Student: The target is a plasmid stabilization protein from Chryseobacterium: MRYEVSEKAQEDLLNIESYLLEEWNIDVLIDFFHKFQKAIDILLIKKVIFQKYEDTHFYKFILTKHNTVIYSYGDDVLYIHRILQNFQDPDENYKSVTT

The starting antibody Fv is: VH: QVQLVQSGAEVKKPGASVKVSCKASGYTFTRNDISWVRQAPGQGIEWMGWIDADDGDTNYAQKVQGRVTMTTDRSTSTAYMDLRSLRSDDTAVYYCARAFVFYLDPYYLDIYFDVWGQGTTVTVSS VL: DVVMTQSPLSLPVTLGQPASISCRSSQSLVGSDGDTYLNWFQQRPGQSPRRLIYKVSYRVSGVPDRFSGSGSGTDFTLKISRVEAEDVGFYYCMQSRQEPYTFGGGTKVEIK

Computed backbone of the complex, before any changes:
């Protein structure tokens, strides 16, 4: 199975990178991306119990206390749609996933 | 520059309560967690719990469960730790620390403490 | 709770000589992701603790390369290859594998 990271999710990762470098440090950033890659590996083999994102047909995987990966499967591909920041407005997060 | 500045030393009698403050600056307070730890004289460090400054969610170590309340005031960027029914073995230096928490499965797997307050000495004696 | 046991409790060292601190956990610190969640903290006299090492062997940026961590499963070691005057203080291991997060009893490093 392959995986694809959406344009919005790539933007999310860049925003997270900027936040971690600005308000934390390089060590937390390196560990974040290591954990992100491990989450992808886990999702590619469907090892986790799927949790629905709200009332949508998307699934969620909690990566950090404040970051949630939104994903789905299709045609032997794992789609990474967003990496949400939970401290942002929940209504804005919901809209960004469903539109 | 990230800073955590704590309230001053306290002397208490057994059965009293203490409330320690931790004022944060140099970062976005509501986007981060605060952990509280304590260090008894000549002893190691004991984790007491954390509070999420975003939604106020808390998790307390069982040893202090029922006696501790952690709160935040978003308008002053200040975290509070209130410890009740003090005993002589609560004598310690109390630290707040900024925490980053990773989850990779349904259990908490990792926590980073990067910046610590200067500590608040609480002495409980009769 | 995961019990963390450090040895020695006191470690007098000569400047420029190596120092070694052991830490043992009561259960494996290997997470479901395959990483091992063992940290080392330094507390200089009169200061708050600071992190030196995370995930057994990863040195925090800005920590001198004379500090190194090693070990696996339940047995871990912090080494200082050449002790300097600023290395005096207490050293703690800490597990971040599961709540409650627990620390070792500490090792006092002092110049003899």

Where do they meet?

Tutor: CDR-H3 lies across the target's helical residues L20, W24, V28 and F32 and its strand from F61 to T64. Charged target residues, including D31, K35, K38 and K65, border that patch. H: and L: mark the binder's heavy and light chains, each numbered sequentially; unprefixed residues are the target's. Nothing here is measured: all structures and effects on binding are predictions.

Student: H:V101 in CDR-H3 rests against K65, and their backbones hydrogen-bond. Would swapping our template, the best design so far, for H:V101A improve predicted binding?

Tutor: No, it's a lateral change, so the template stays. Alanine keeps both interactions, although H:D33 loses its hydrogen bond to H66. Valine's branches seem dispensable.

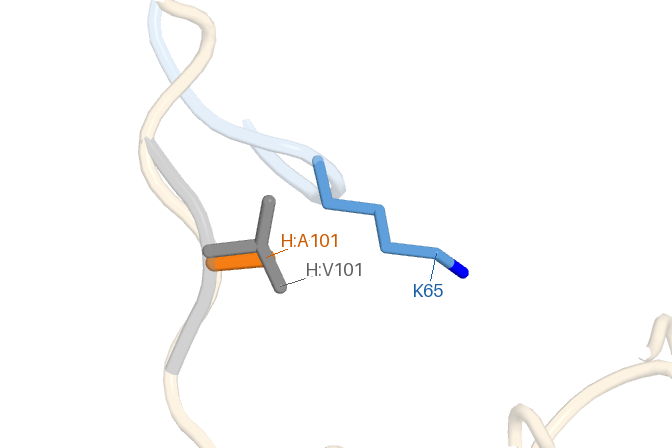
H:V101A beside K65, with the old side chain gray, the new one orange and the target blue. Throughout, dashed lines are the polar contacts of just the one model drawn; the text counts only contacts that most of the models share.

Student: Would ordering H:V101W, at that same contact with K65, give me a better binder?

Tutor: No, a worse one is predicted, with no reliable pose. Since alanine is tolerated, tryptophan may be too bulky where the backbones approach.

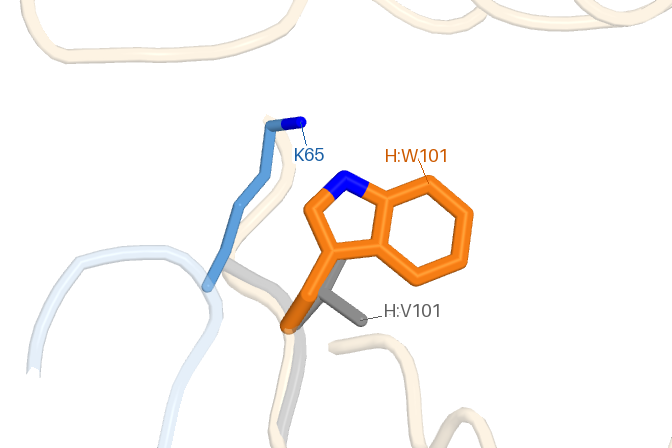
H:V101W beside K65.

Student: In CDR-H3, H:F102 nestles among D31, F32, K35 and T64, while H:Y112 touches and hydrogen-bonds to D31. Does H:F102R with H:Y112L strengthen modelled binding?

Tutor: No, it gets far weaker, and the pose is uncertain. Putting a charge where a phenyl ring packs could be costly, but so could losing tyrosine's hydroxyl.

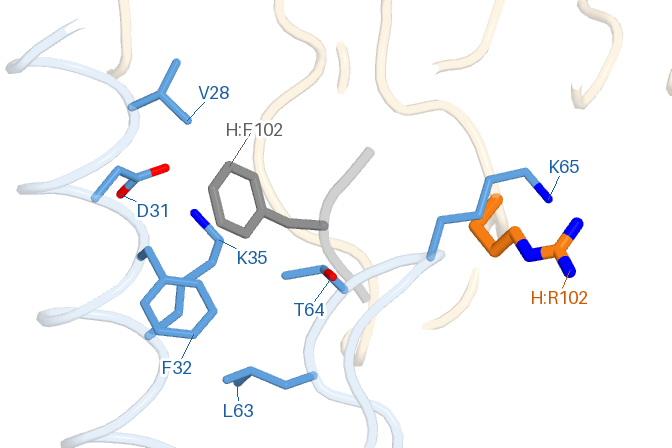
H:F102R overlaid on the earlier pose, near D31, F32, K35 and T64.

Student: H:R98, at the base of CDR-H3, lies against W24 and hydrogen-bonds to E23's backbone. I'm worried H:R98I, together with H:F102S at that phenyl position, might wreck binding. Should I be?

Tutor: Yes, binding is predicted to worsen greatly, with no dependable pose. Isoleucine's side chain cannot donate that bond, and serine leaves the ring's space mostly empty. Either could be responsible.

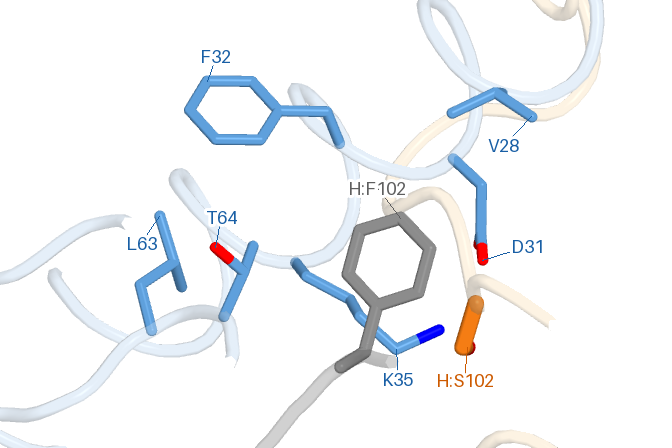
H:F102S overlaid on the earlier pose, near D31, F32, K35 and T64.

Student: H:F100 in CDR-H3 sits among L20, W24, V28 and T64. Does H:F100V reduce predicted affinity?

Tutor: Yes, sharply, and no convincing pose emerges. Valine is hydrophobic too, but probably too short to fill this pocket.

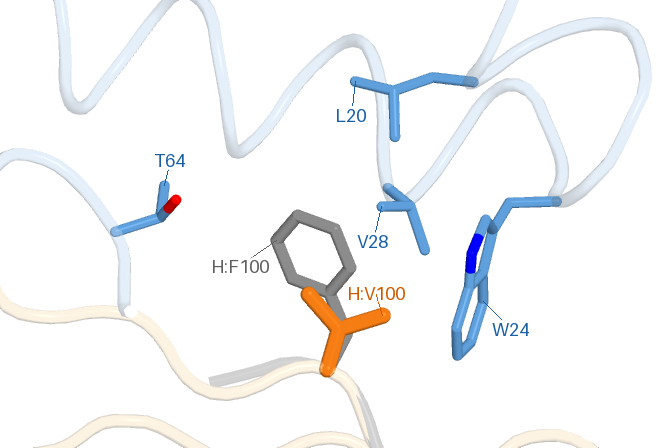
H:F100V among L20, W24, V28 and T64.

Student: Further along, H:Y103 contacts I62, T64 and K65 and pairs backbones with L63; H:L104 touches A39 and F61. Would H:Y103W with H:L104H hurt the modelled grip?

Tutor: No, it should hold steady, and the template is unchanged. Tryptophan keeps the backbone bond and rests on L63, while histidine only grazes K35. H:Y112 leaves D31, but L:D33 gains a salt bridge to K35. Backbone pairing may matter more here than the particular side chains.

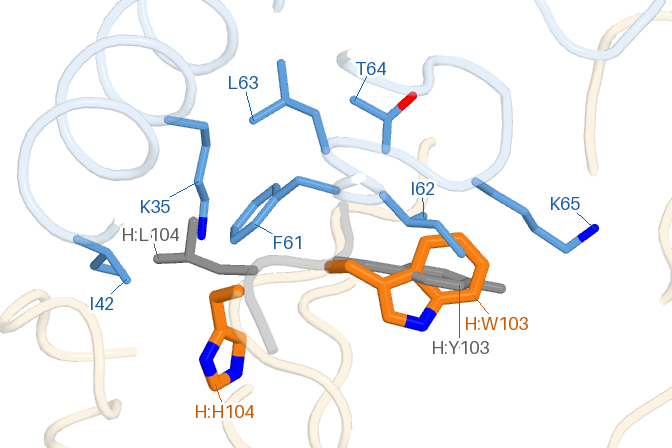
H:Y103W and H:L104H near K35, F61, I62 and L63.

Student: L:D35 in CDR-L1 forms a salt bridge with K38 but sits near the similarly charged D31. Would switching to L:D35A improve on the template?

Tutor: No, it's a predicted setback, without a trustworthy pose. The attraction to K38 apparently outweighs the repulsion from D31.

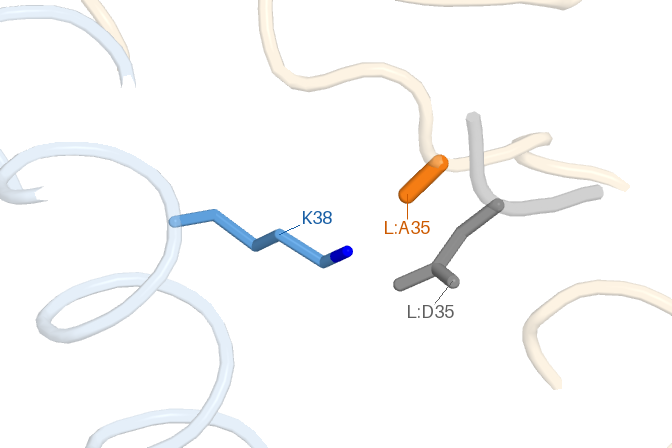
L:D35A beside K38.

Student: H:R31 in CDR-H1 touches Y19 and F87 and hydrogen-bonds to Q85. Would ordering H:R31I with H:R98W, which replaces the arginine by E23 and W24, give me a better binder?

Tutor: No, the prediction is far worse, with the pose unresolved. Both arginines combine packing with hydrogen bonding, which these replacements may fail to match. Their effects can't be separated.

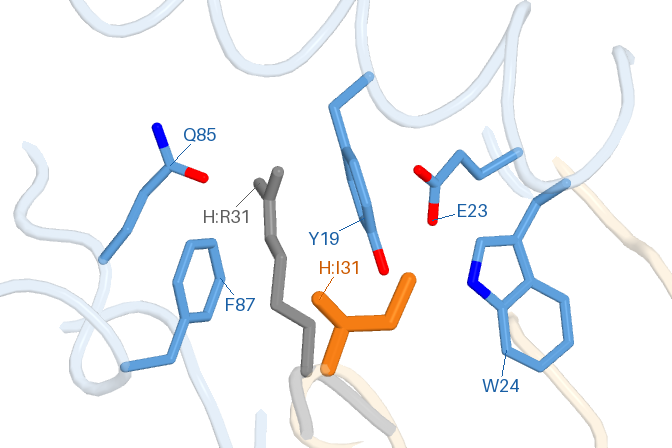
H:R31I overlaid on the earlier pose, near Y19, Q85 and F87.

Student: H:A99 in CDR-H3 just brushes W24, as L:G34 in CDR-L1 does K38. Does H:A99V with L:G34D strengthen computed binding?

Tutor: No, it stays about the same, so neither is kept. Valine still only skims W24, and aspartate finds no lasting partner. A nearby lysine doesn't guarantee a salt bridge.

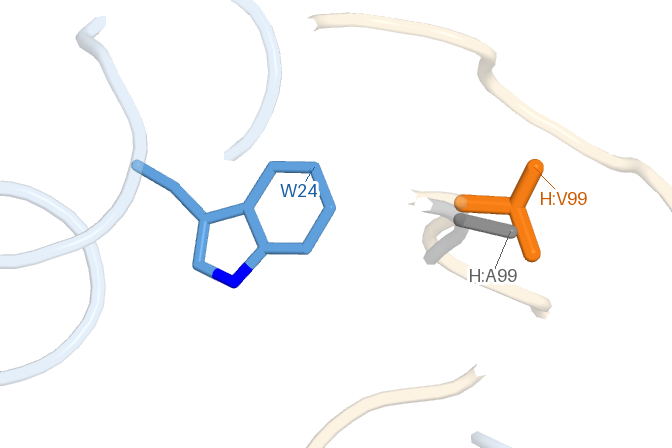
H:A99V beside W24.

Student: L:Y37 in CDR-L1 leans on K35. Should I worry about combining L:Y37M with H:R98I, again at the E23 and W24 contact?

Tutor: Yes, predicted binding falls steeply, and no clear pose appears. Every candidate replacing H:R98 fares badly, which casts suspicion on that loss, though each carries another mutation.

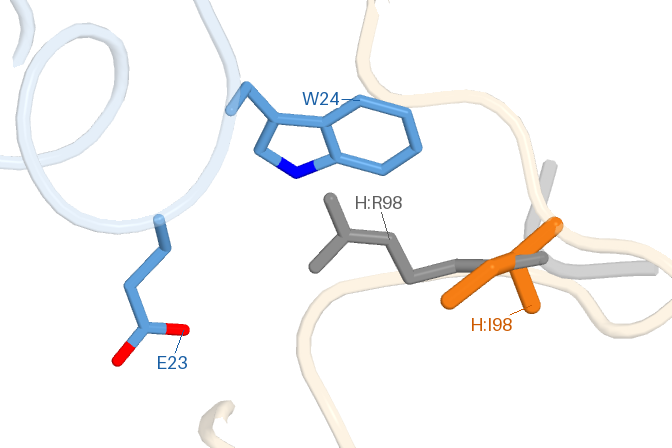
H:R98I overlaid on the earlier pose, near E23 and W24.

Student: H:Y27 in CDR-H1 hardly reaches E23, and L:S32 in CDR-L1 has no stable target contact. Does H:Y27T with L:S32Q reduce predicted affinity?

Tutor: No, it raises it, and this candidate becomes the template. Threonine hydrogen-bonds to E23, while glutamine brushes K47. H:D33 gains a salt bridge to K65, and H:R31 trades Y19 and Q85 for a backbone bond to H66; H:T28 loses one bond to E23. Threonine's short reach may suit that glutamate, but the credit belongs to the pair.

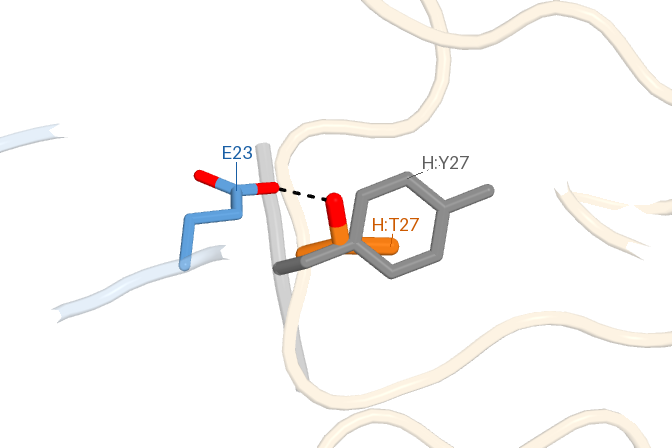
H:Y27T beside E23.

Student: H:D105 in CDR-H3 rests on I62, and L:R97 in CDR-L3 makes no persistent target contact. Would H:D105G with L:R97K hurt the modelled grip?

Tutor: No, it would improve it greatly, and both join the template. Glycine forms a backbone hydrogen bond with I62, lysine still has no steady partner, and H:R31 regains Y19. Glycine's flexibility plausibly extends the pairing along the target's strand, though its effect isn't isolated.

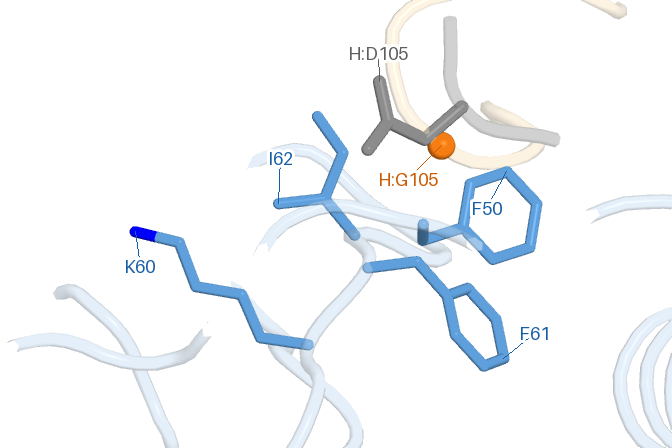
H:D105G near F61 and I62.

Student: H:F100 occupies the pocket of L20, W24, V28 and T64, and L:V60 in CDR-L2 grazes D27. Would swapping in H:F100H with L:V60I be an improvement?

Tutor: No, a large setback is predicted. Isoleucine settles against D27, but histidine retains only W24 and V28, and L:Y37 leaves K35. Together with the valine result, this suggests the pocket needs both size and hydrophobicity.

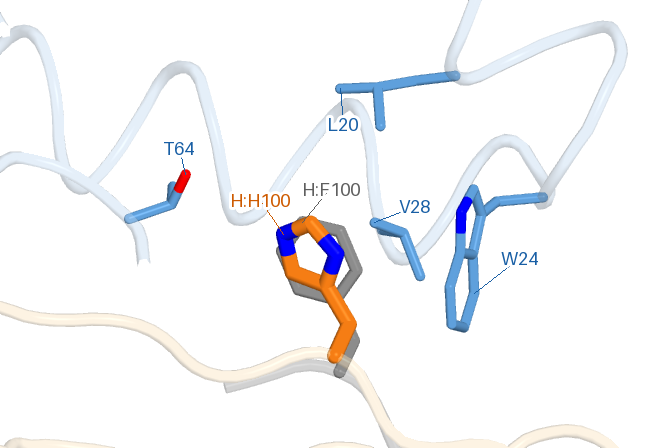
H:F100H among L20, W24, V28 and T64.

Student: H:R31 now touches Y19 and F87 and has its backbone bond to H66; L:D35 still pairs with K38. Would ordering H:R31Y with L:D35W give me a better binder?

Tutor: No, a much worse one is expected. The antibody docks differently, with tyrosine against H34 and tryptophan skimming L14, E17 and S18. Losing the K38 salt bridge probably contributes, as with alanine.

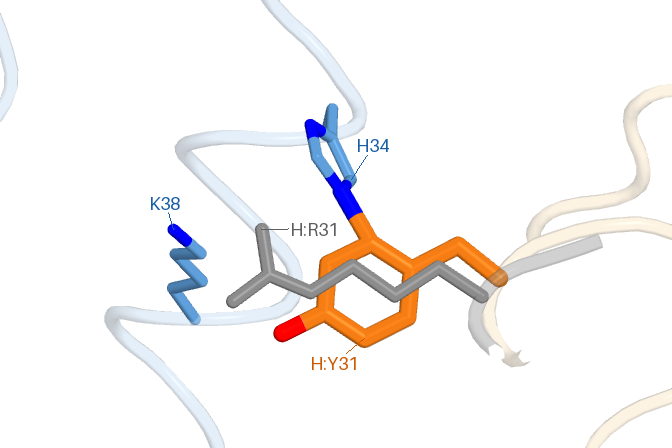
H:R31Y near H34 and K38, with the old binder overlaid on the new pose.

Student: Back to L:Y37, lying against K35. Does L:Y37F strengthen predicted binding?

Tutor: Yes, it does, and it enters the template. Phenylalanine makes only a glancing contact with K35, while H:Y107 now rests on I49. Removing the hydroxyl may let CDR-H3 settle differently, but the local contacts don't explain the gain.

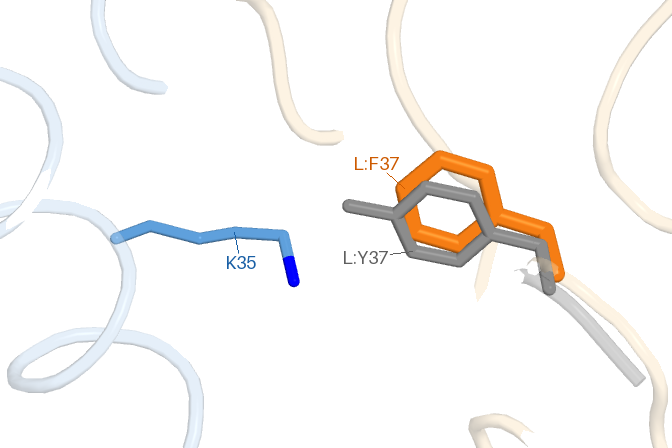
L:Y37F beside K35.

Student: Which design comes out best overall?

Tutor: That last candidate, carrying H:Y27T, H:D105G, L:S32Q, L:Y37F and L:R97K. It is predicted to bind far better than the start, with a confidently modelled interface: VH: QVQLVQSGAEVKKPGASVKVSCKASGTTFTRNDISWVRQAPGQGIEWMGWIDADDGDTNYAQKVQGRVTMTTDRSTSTAYMDLRSLRSDDTAVYYCARAFVFYLGPYYLDIYFDVWGQGTTVTVSS VL: DVVMTQSPLSLPVTLGQPASISCRSSQSLVGQDGDTFLNWFQQRPGQSPRRLIYKVSYRVSGVPDRFSGSGSGTDFTLKISRVEAEDVGFYYCMQSKQEPYTFGGGTKVEIK

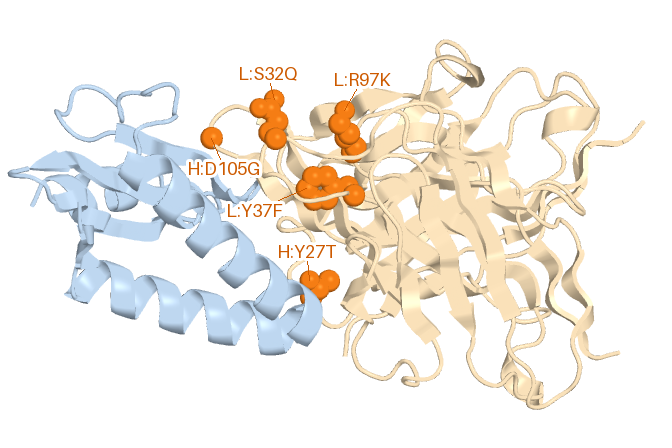
The final complex, with the target pale blue, the binder pale orange and changed side chains as orange spheres.

Student: So what does this target want?

Tutor: The predictions favor a CDR-H3 that combines hydrophobic packing with backbone pairing. The clearest side-chain preference is a large nonpolar ring at H:F100, among L20, W24 and V28. H:F102 against F32 and H:R98 by E23 and W24 also look worth keeping, though that evidence comes from paired mutations.

Along the target's strand, they favor backbone bonds from H:V101, H:Y103 and H:G105 to K65, L63 and I62, with a small side chain at H:101 and probably glycine at H:105. Around the rim, the best design places acids against lysines, notably L:D35 by K38 and H:D33 and H:D52 by K65, and has H:T27 bonding to E23, H:R31 against F87 and phenylalanine at L:37.

They disfavor small or polar replacements for the CDR-H3 phenylalanines, bulk at H:101, hydrophobic substitutes for the interface arginines, and loss of the charge facing K38.